Client: How does a binder grip a surface where oily side chains lie among charges and exposed backbone, and every buried polar group needs a partner? My target is the N terminus of a type I restriction enzyme R protein (HSDR_N) from Cytophagia.

Target sequence: MAYSDFTMTELSKKFGLKEKKAHLFSLQAITPLPPSESLVRDLEEAALLPILSEKAKSENMIAPILREVWRKSDRQFHFYSGYSFNISEEDKLVGVCDYLFSTEQSIEIRSIVFCVVEAKNRAIEEGIPQAFAEMYAAQIFNLRNDKPTPIIYGCVTNGYDWLFLKLDHQDAYIDLQRYYSGTNELPILLSILKQIADFYMKKD

Starting nanobody: QLQLVESGGGLVQAGGSLRLSCTASGSDDYMGWFRQGPGKEREFVAYILGPVGNTYYADSVKGRFTISRDNAKNTLYLQMNSLKSEDTAVYYCAAMIKGEKRGAVWGKGTRVTVSS

This is the structural model for those sequences.
């Protein structure tokens, strides 16, 4: 069974996750983060194309933004694309994840802290259970690699709308605020993504 | 602040059994065991993850060790059967801290020595 087969009801019954809604980020505390000229150009060129498939959205709208975040984190907030993340067949925590982020810049993945799920042809909300399933699997993965990580962040996106999630133990938070990759909104989106990177990269 | 106190360690012959206990000063649904063998890095053993009590084991102990929790006593257990010399280690109780990005609260450890 794949991560995409979960419902929120199943996550609650099987793993005890408790759905909650909250503001995950304070807009008053956010400093807009200007995109690089190359990102602006990439997104403007993408707008000239008929972006109708999940692969086209991934290549032209999602990956360029995630690479900008990687770049703005001094290339320390590394991500893996299309990664087979098979944690537990028993628990049905298996499948290919669209994007997984790590604070470790090595070929061998040892911890996952942020999971990005493509909505594909679904509404954004339909991707939420998949994202939480991947985030729960990341908690298990990190424990098995001796890196206990109580908080895992997530996101569901169709390339334009970005909905952020946080898993803290069993508390599955869904952000009340959405963010967008449109020209005027992109600096705020980049700032939110940078805050997630900074949360994990900051030394305690 | 959550405090964890391990007990139950000792000397046991290979093939034998021991039961470790970890008493917590408060409740937490995300608790488990790690161990550190002589000259080795600390490694994951077993964990209870979430309020439903799902359990996860390292491959090296699966089928031999059983993690459990008595919520009324705020006590986590590790039943260790079919012990091998490679199980010799200091065993640490750990709990994940709500609101923290990484890490756990650790107990001081209890020593298990498996003799041949």
């Amino acid at each position: 069974m794949a991560y995409s087969d979960f419902t929120m009801t199943e996550l609650s019954k099987k793993f005890g996750l408790k759905e909650k809604k909250a503001h995950l980020f304070s807009l008053q505390a956010i400093t807009p983060l200007p995109p690089s000229e190359s990102l602006v150009r990439d997104l403007e060129e993408a707008a000239l194309l008929p972006i109708l498939s999940e692969k086209a959205k991934s290549e032209n709208m999602i990956a360029p933004i995630l690479r900008e975040v990687w770049r703005k984190s001094d290339r320390q907030f590394h991500f893996y694309s299309g990664y087979s993340f098979n944690i537990s067949e028993e628990d049905k925590l298996v499948g290919v994840c669209d994007y997984l982020f790590s604070t470790e810049q090595s070929i061998e993945i040892r911890s996952i802290v942020f999971c990005v799920v493509e909505a594909k042809n679904r509404a954004i909300e339909e991707g939420i259970p998949q994202a939480f399933a991947e985030m729960y699997a990341a908690q298990i993965f990190n424990l098995r690699n001796d890196k206990p990580t109580p908080i895992i962040y997530g996101c569901v996106t169709n390339g334009y709308d970005w909905l952020f999630l946080k898993l803290d133990h069993q508390d599955a938070y869904i952000d009340l605020q959405r963010y967008y990759s449109g020209t005027n909104e992109l600096p705020i989106l980049l700032s939110i993504l940078k805050q997630i990177a900074d949360f994990y990269m900051k030394k305690d | 602040q959550l405090q964890l106190v391990e007990s139950g360690g000792g000397l046991v012959q290979a093939g034998g059994s021991l039961r470790l206990s970890c008493t917590a000063s408060g409740s937490d649904d995300y608790m488990g065991w790690f161990r550190q063998g002589p000259g080795k890095e600390r490694e994951f053993v077993a964990y209870i993850l979430g309020p439903v009590g799902n359990t996860y084991y390292a491959d090296s102990v699966k089928g031999r060790f059983t993690i459990s929790r008595d919520n009324a006593k705020n006590t986590l257990y590790l039943q260790m059967n079919s012990l091998k010399s490679e199980d010799t280690a200091v065993y640490y109780c750990a709990a994940m801290i709500k609101g923290e990005k990484r890490g756990a609260v650790w107990g001081k450890g209890t020593r298990v020595t498996v003799s041949s």

Consultant: Every structure and outcome here is predicted, and none is measured. Numbering is sequential along each chain, with no antibody scheme. Replaced residues always belong to the binder, and the partners they touch to the target. The parent is the best design so far.

Client: Binder Gly99 hydrogen-bonds through its backbone to target Asp168. Does predicted binding rise after G99L?

Consultant: No, it falls steeply. No reliable pose emerges; perhaps the loop needs glycine's small size or flexibility here.

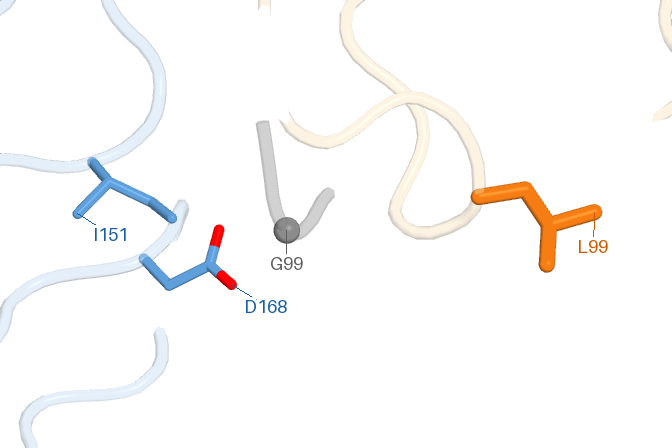
G99L on the parent's pose near target Ile151 and Asp168, with the old residue gray, the new orange and the target's blue. These views use one predicted model apiece and draw its polar contacts as dashes; a bond that most other predictions lack is treated as absent in the text.

Client: Next come Y56K, M96N, R102W and G103H. Tyr56 hydrogen-bonds to Asp91 and Tyr136, Met96 rests against Leu143, Pro148 and Pro150, and Arg102 and Gly103 bond to the backbones of Tyr200 and Pro148 respectively. Is modelled affinity enhanced?

Consultant: No, greatly diminished, and the binder's placement is uncertain. Several contacts are disturbed together, so none can be singled out.

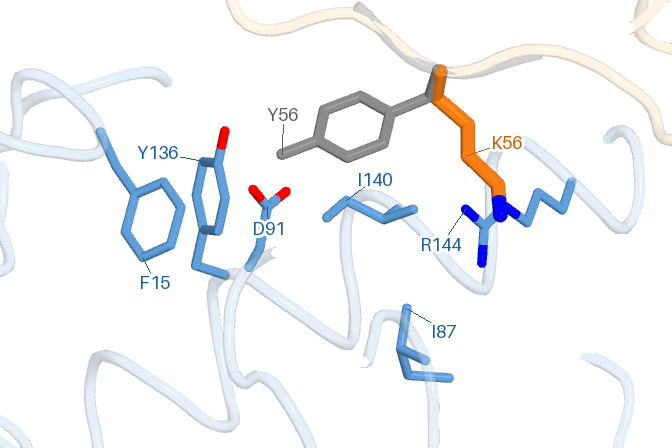
Y56K on the parent's pose, near target Asp91, Tyr136 and Ile140.

Client: Glu100 only grazes Pro150 and Ile151. Is E100Q predicted to improve on the parent?

Consultant: Yes, an improvement, and it becomes the parent. Glutamine makes the same faint contacts, so they don't explain the gain. Shedding a charge beside nonpolar residues may help.

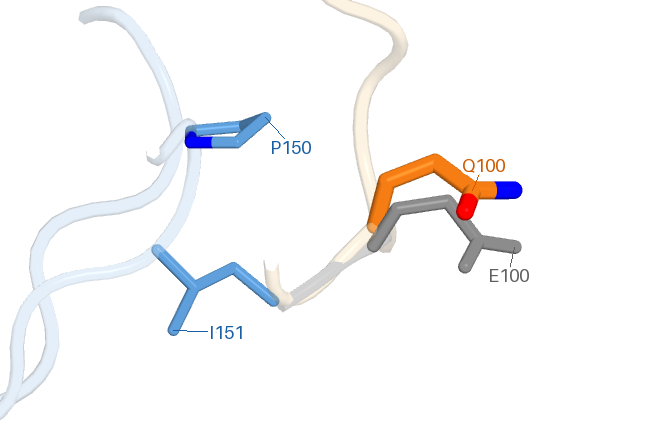
E100Q beside target Pro150 and Ile151.

Client: Asp29 brushes Gln170, and Gly103 shares a backbone hydrogen bond with Pro148. Is D29N with G103F bad news for binding?

Consultant: Yes, predicted binding suffers badly. Phe103 leans on Pro148 without that bond, and binder Arg42 loses its salt bridge to target Asp146. The ring may displace the loop, though this trial doesn't isolate it.

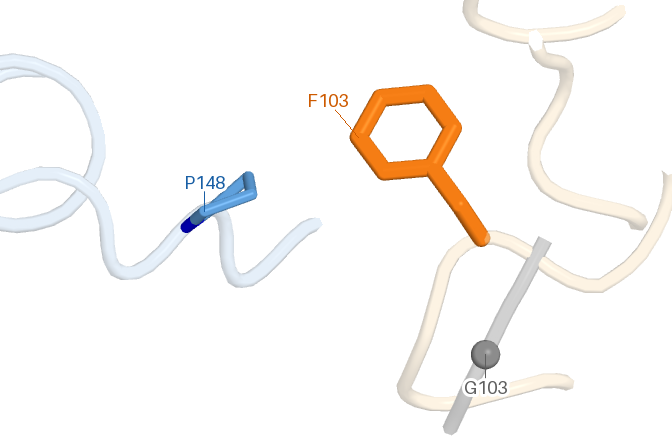
G103F beside target Pro148, with the parent laid onto the new pose.

Client: Summarise the consequence of Y30R, L49H, N54G and I97T. Tyr30 bonds to the backbone of His169 and Gln170, and Asn54 to that of Lys14. Leu49 lies against Tyr136, Ile140 and Leu143, while Ile97 skims Pro150 and His169.

Consultant: Reduced binding is predicted. Arg30 hydrogen-bonds to Gln139 and His169, and His49 to Asp91 and Tyr136, but the Lys14 bond goes, as does binder Tyr56's bond to Tyr136. The new polar contacts may merely compete with established ones.

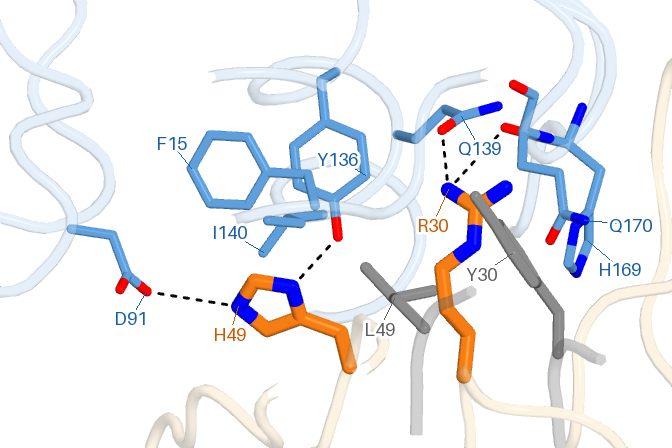
Y30R and L49H among target Asp91, Tyr136, Gln139 and His169.

Client: Tell me what D29N with L49Y does to affinity. Asp29 sits at the edge of Gln170, and Leu49 on Tyr136, Ile140 and Leu143.

Consultant: It lowers predicted affinity. Tyr49 keeps Tyr136 and Ile140, but both it and binder Met96 lose target Leu143. A larger side chain may upset the packing there.

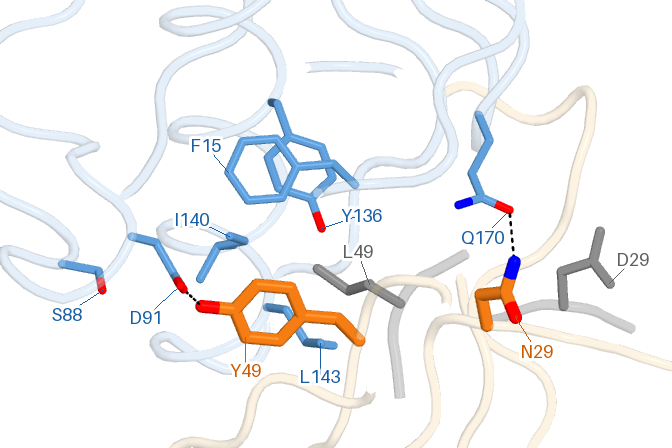
L49Y and D29N with target Tyr136, Ile140, Leu143 and Gln170.

Client: Tyr47 touches Leu143, Asn54 bonds to Lys14, Tyr56 bonds to Asp91 and Tyr136, and Lys98 forms a salt bridge with Asp171. Does computed binding rise after Y47I, N54D, Y56K and K98V?

Consultant: No, it falls. The binder sits differently, with Val98 on target Leu27, probably because so many polar partnerships vanish together.

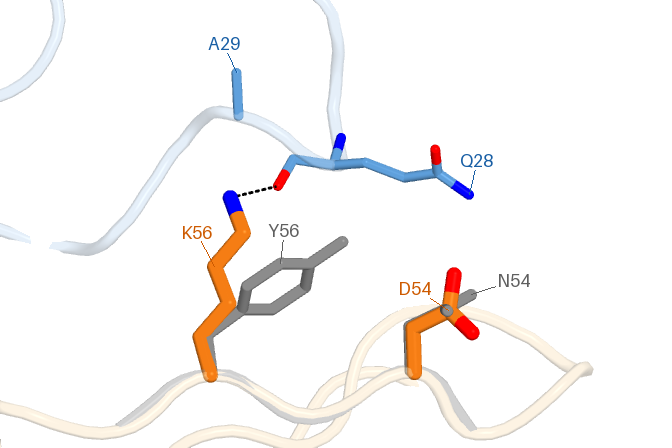
Y56K and N54D near target Gln28 and Ala29, with the parent laid onto the new pose.

Client: Asp29 lightly touches Gln170, and Arg102 bonds to Tyr200's backbone. Does D29N with R102Y show enhanced affinity?

Consultant: Yes, enhanced in the prediction, and both carry forward. Tyr102 keeps that bond, adds one to target Thr103 and lies against Thr149 and Tyr200. Asn29 has no lasting contact, so the ring's mix of packing and hydrogen bonding is the likelier, though unproven, cause.

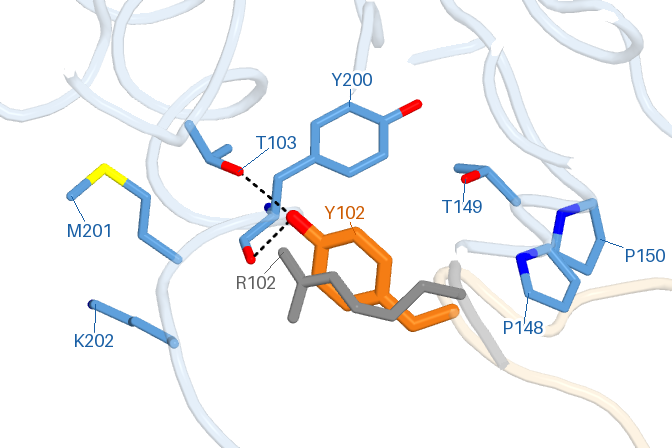
R102Y among target Thr103, Thr149 and Tyr200.

Client: Consider Y47A, V52L, I97V and K101R. Tyr47 meets Leu143, Val52 meets Phe15, and Ile97 skims Pro150 and His169. Lys101 bonds to the backbone of Phe199 and Lys202 and pairs with Asp204. Is an improvement predicted?

Consultant: Yes, and all four enter the parent. Leu52 spans Lys14, Phe15 and Gly16, while Arg101 keeps lysine's polar contacts despite nearing positive Lys202. Ala47 almost releases Leu143, which binder Leu49 picks up while leaving Tyr136. Leu52's wider reach may help, but it isn't tested alone.

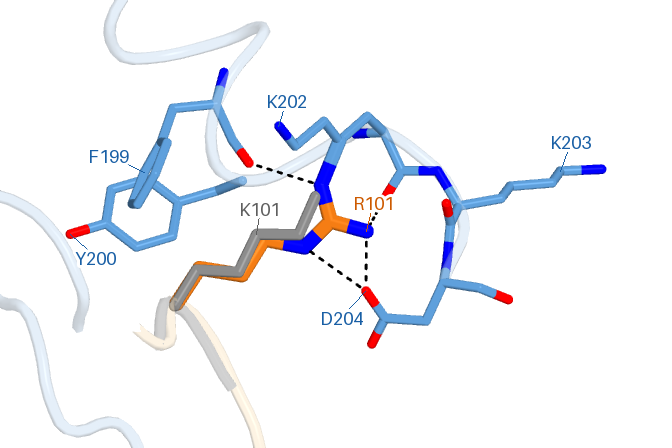
K101R beside target Phe199, Lys202 and Asp204.

Client: Asp28 grazes His169, and Gly103 still bonds to Pro148. Is D28N with G103K bad news?

Consultant: No, it's neutral news for predicted binding, and the parent stays. Lys103 loses the backbone bond, while a salt bridge appears between binder Lys62 and target Glu90. That may compensate; either way, glycine isn't indispensable here.

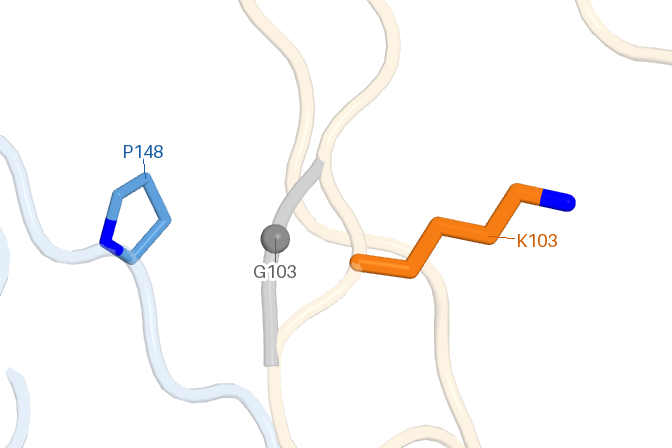
G103K beside target Pro148.

Client: Tyr30 now rests on His169 and Leu49 on Leu143, while Gly103 and Ala104 meet Pro148. Sum up Y30H, L49F, G103F and A104Y.

Consultant: Greatly reduced binding, as modelled. Phe49 covers Tyr136, Ile140 and Leu143, but Phe103 comes away from the target, and binder Pro51 leaves Gly16 and Gln170. The added bulk plausibly prevents close seating.

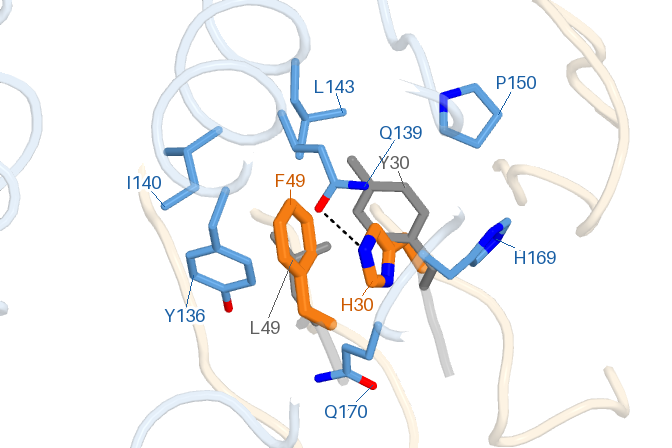
Y30H and L49F with target Tyr136, Ile140, Leu143 and His169.

Client: What do V97T, Q100E, R101K and Y102R do to affinity? Val97 and Gln100 brush Pro150, Arg101 holds Phe199, Lys202 and Asp204, and Tyr102 lies on Thr149 and Tyr200.

Consultant: They lower predicted affinity sharply. Lys101 and Arg102 scarcely reach the target, and binder Gly99 and Gly103 lose their backbone bonds. Three replacements restore starting residues, so context seems to matter: Thr97, now bonded to His169, may shift the loop.

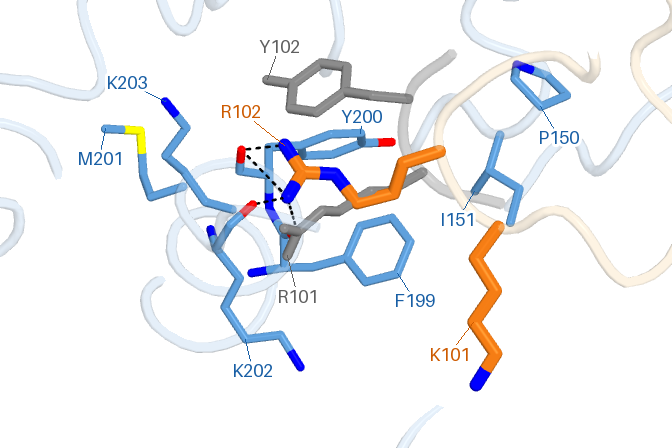
R101K and Y102R near target Pro150, Phe199 and Tyr200.

Client: Starting from those same Arg101 contacts, does binding rise after R101K alone?

Consultant: No, it is expected to stay flat, and arginine remains. Lys101 keeps the backbone bonds to Phe199 and Lys202, losing both the Asp204 salt bridge and the close approach to Lys202's charge. Those effects may cancel.

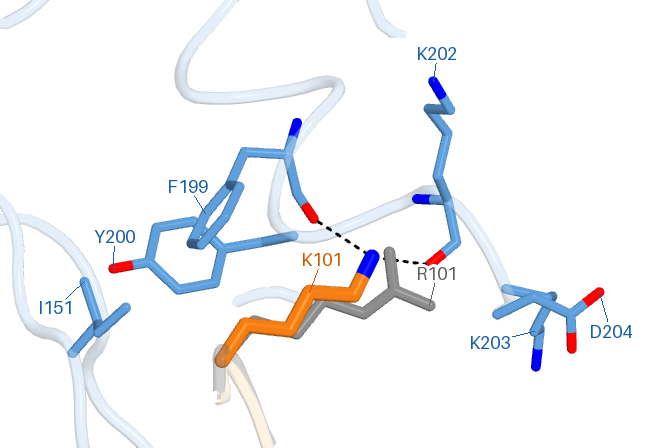
R101K beside target Phe199, Lys202 and Asp204.

Client: Tyr30 sits against His169. Does Y30L enhance modelled affinity?

Consultant: No, it diminishes it. Leu30 touches His169 and Pro150, but binder Phe34 and Arg42 lose their hold on target Asp146. The tyrosine may help set the angle of the whole binder.

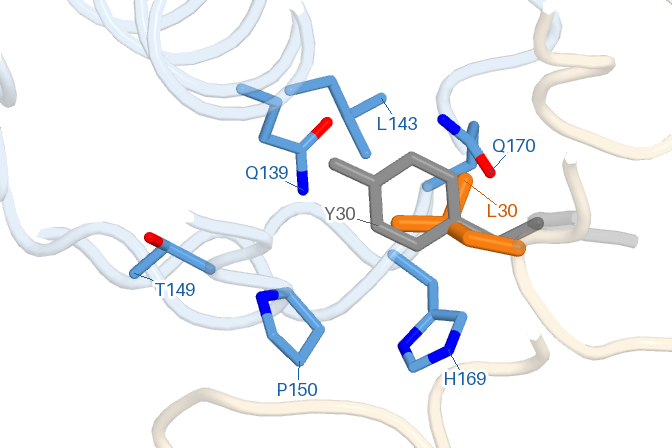
Y30L near target Pro150 and His169.

Client: Asn29 skims Gln170, Tyr30 meets His169, Met96 covers Leu143, Pro148 and Pro150, and Gly103 bonds to Pro148. Are N29T, Y30N, M96I and G103L a predicted improvement?

Consultant: No, a step backward. Ile96 preserves methionine's contacts and Asn30 still meets His169, but Leu103 loses the backbone bond. That loss or the missing tyrosine ring could contribute.

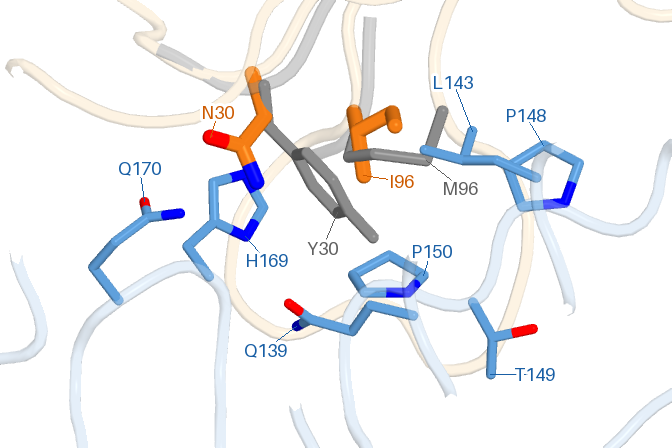
M96I and Y30N among target Leu143, Pro148, Pro150 and His169.

Client: Are L49E, Y56E, M96L and G103T bad news? Leu49 and Met96 share Leu143, Tyr56 bonds to Asp91 and Tyr136, and Gly103 to Pro148.

Consultant: Yes, computed binding suffers heavily. The binder relocates, putting Leu96 on target Leu27 and Ile188. Glutamates probably suit neither the original oily patch nor its acidic neighbour Asp91.

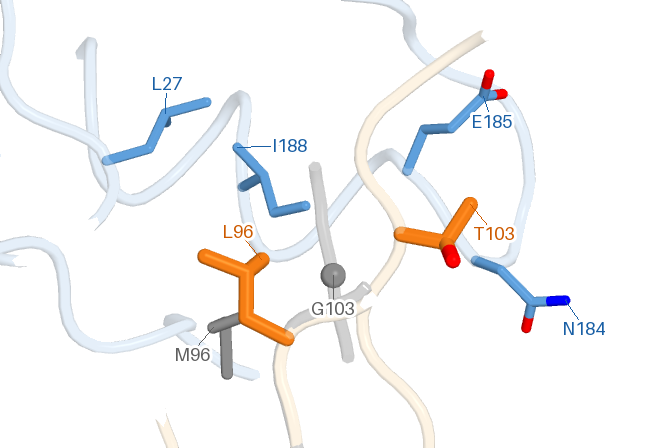
M96L and G103T near target Leu27, Asn184, Glu185 and Ile188, with the parent laid onto the new pose.

Client: Summarise Y56R, V97Q, Q100M and R101T. Tyr56 links Asp91 and Tyr136, Val97 and Gln100 graze Pro150, and Arg101 reaches Phe199, Lys202 and Asp204.

Consultant: Much reduced binding is predicted, with no dependable pose. Losing the Tyr56 ring while shortening residue 101 may release separate anchors at once.

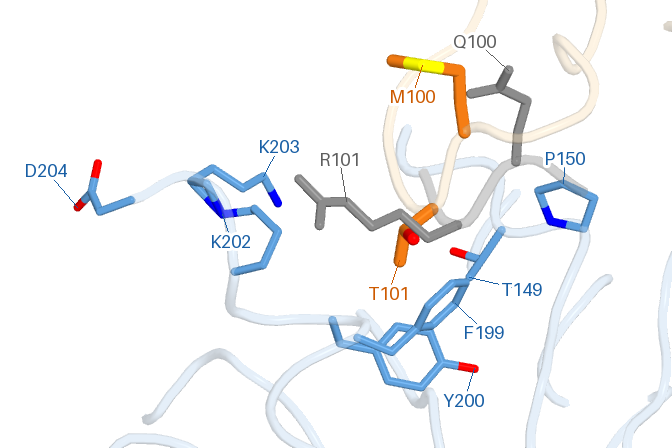
R101T and Q100M near target Pro150, Phe199 and Asp204.

Client: Tell me what L52N, M96Q, R101T and G103S do to affinity. Leu52 covers Phe15, Met96 and Gly103 meet Pro148, and Arg101 bonds to Phe199 and Lys202.

Consultant: They lower expected affinity greatly, and no pose can be trusted. Polar amides are probably poor substitutes at oily contacts, although the other replacements may share the blame.

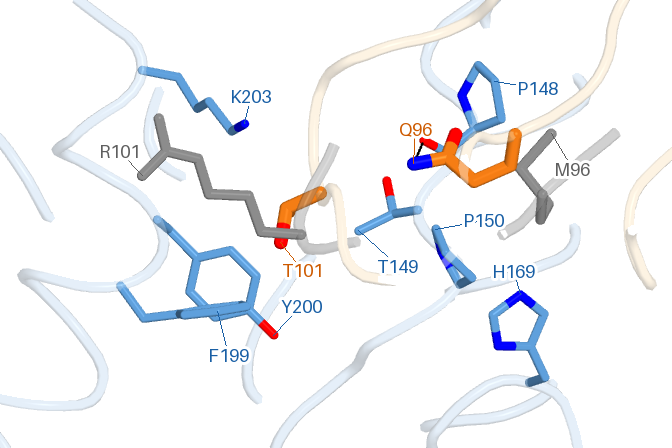
R101T and M96Q near target Pro148, Pro150, His169 and Phe199.

Client: Which design comes out best?

Consultant: The one carrying D29N, Y47A, V52L, I97V, E100Q, K101R and R102Y. It is predicted to bind far better than the start, with a confidently modelled interface.

Final sequence: QLQLVESGGGLVQAGGSLRLSCTASGSDNYMGWFRQGPGKEREFVAAILGPLGNTYYADSVKGRFTISRDNAKNTLYLQMNSLKSEDTAVYYCAAMVKGQRYGAVWGKGTRVTVSS

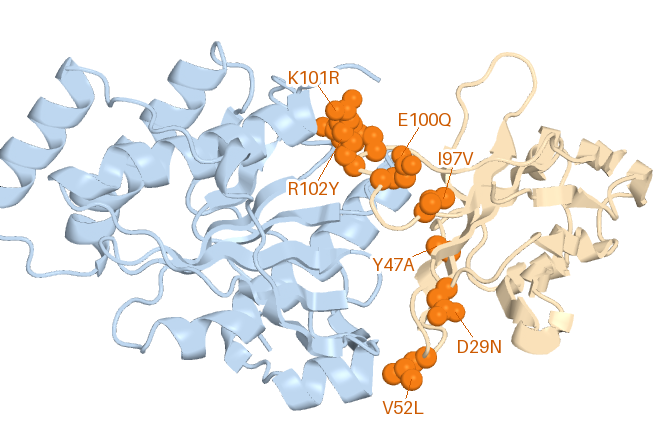
The final complex, with the target pale blue, the binder pale orange and side chains that differ from the start as orange spheres.

Client: So what does this target want from a binder?

Consultant: The predictions favor nonpolar side chains on its oily patches: binder Leu49 and Phe44 on Leu143, Met96 across Leu143, Pro148 and Pro150, and Leu52 on Phe15. They favor tyrosines on mixed surfaces, with binder Tyr30 against His169, Tyr56 bonding to Asp91 and Tyr136, and Tyr102 on Thr149 and Tyr200. The best design also retains salt bridges from binder Arg42 to Asp146 and Lys98 to Asp171, and Asn54's bond to Lys14.

In the binder's long loop, they favor glycine at 99, glutamine over glutamate at 100, and a long positive side chain, arginine or lysine, at 101. Glycine is the safest choice at 103, though one lysine variant holds level. They disfavor leucine at 30 or 99. On the weaker evidence of combined replacements, they also argue against rings at 49 or 103, charges at 56 and polar amides at 96.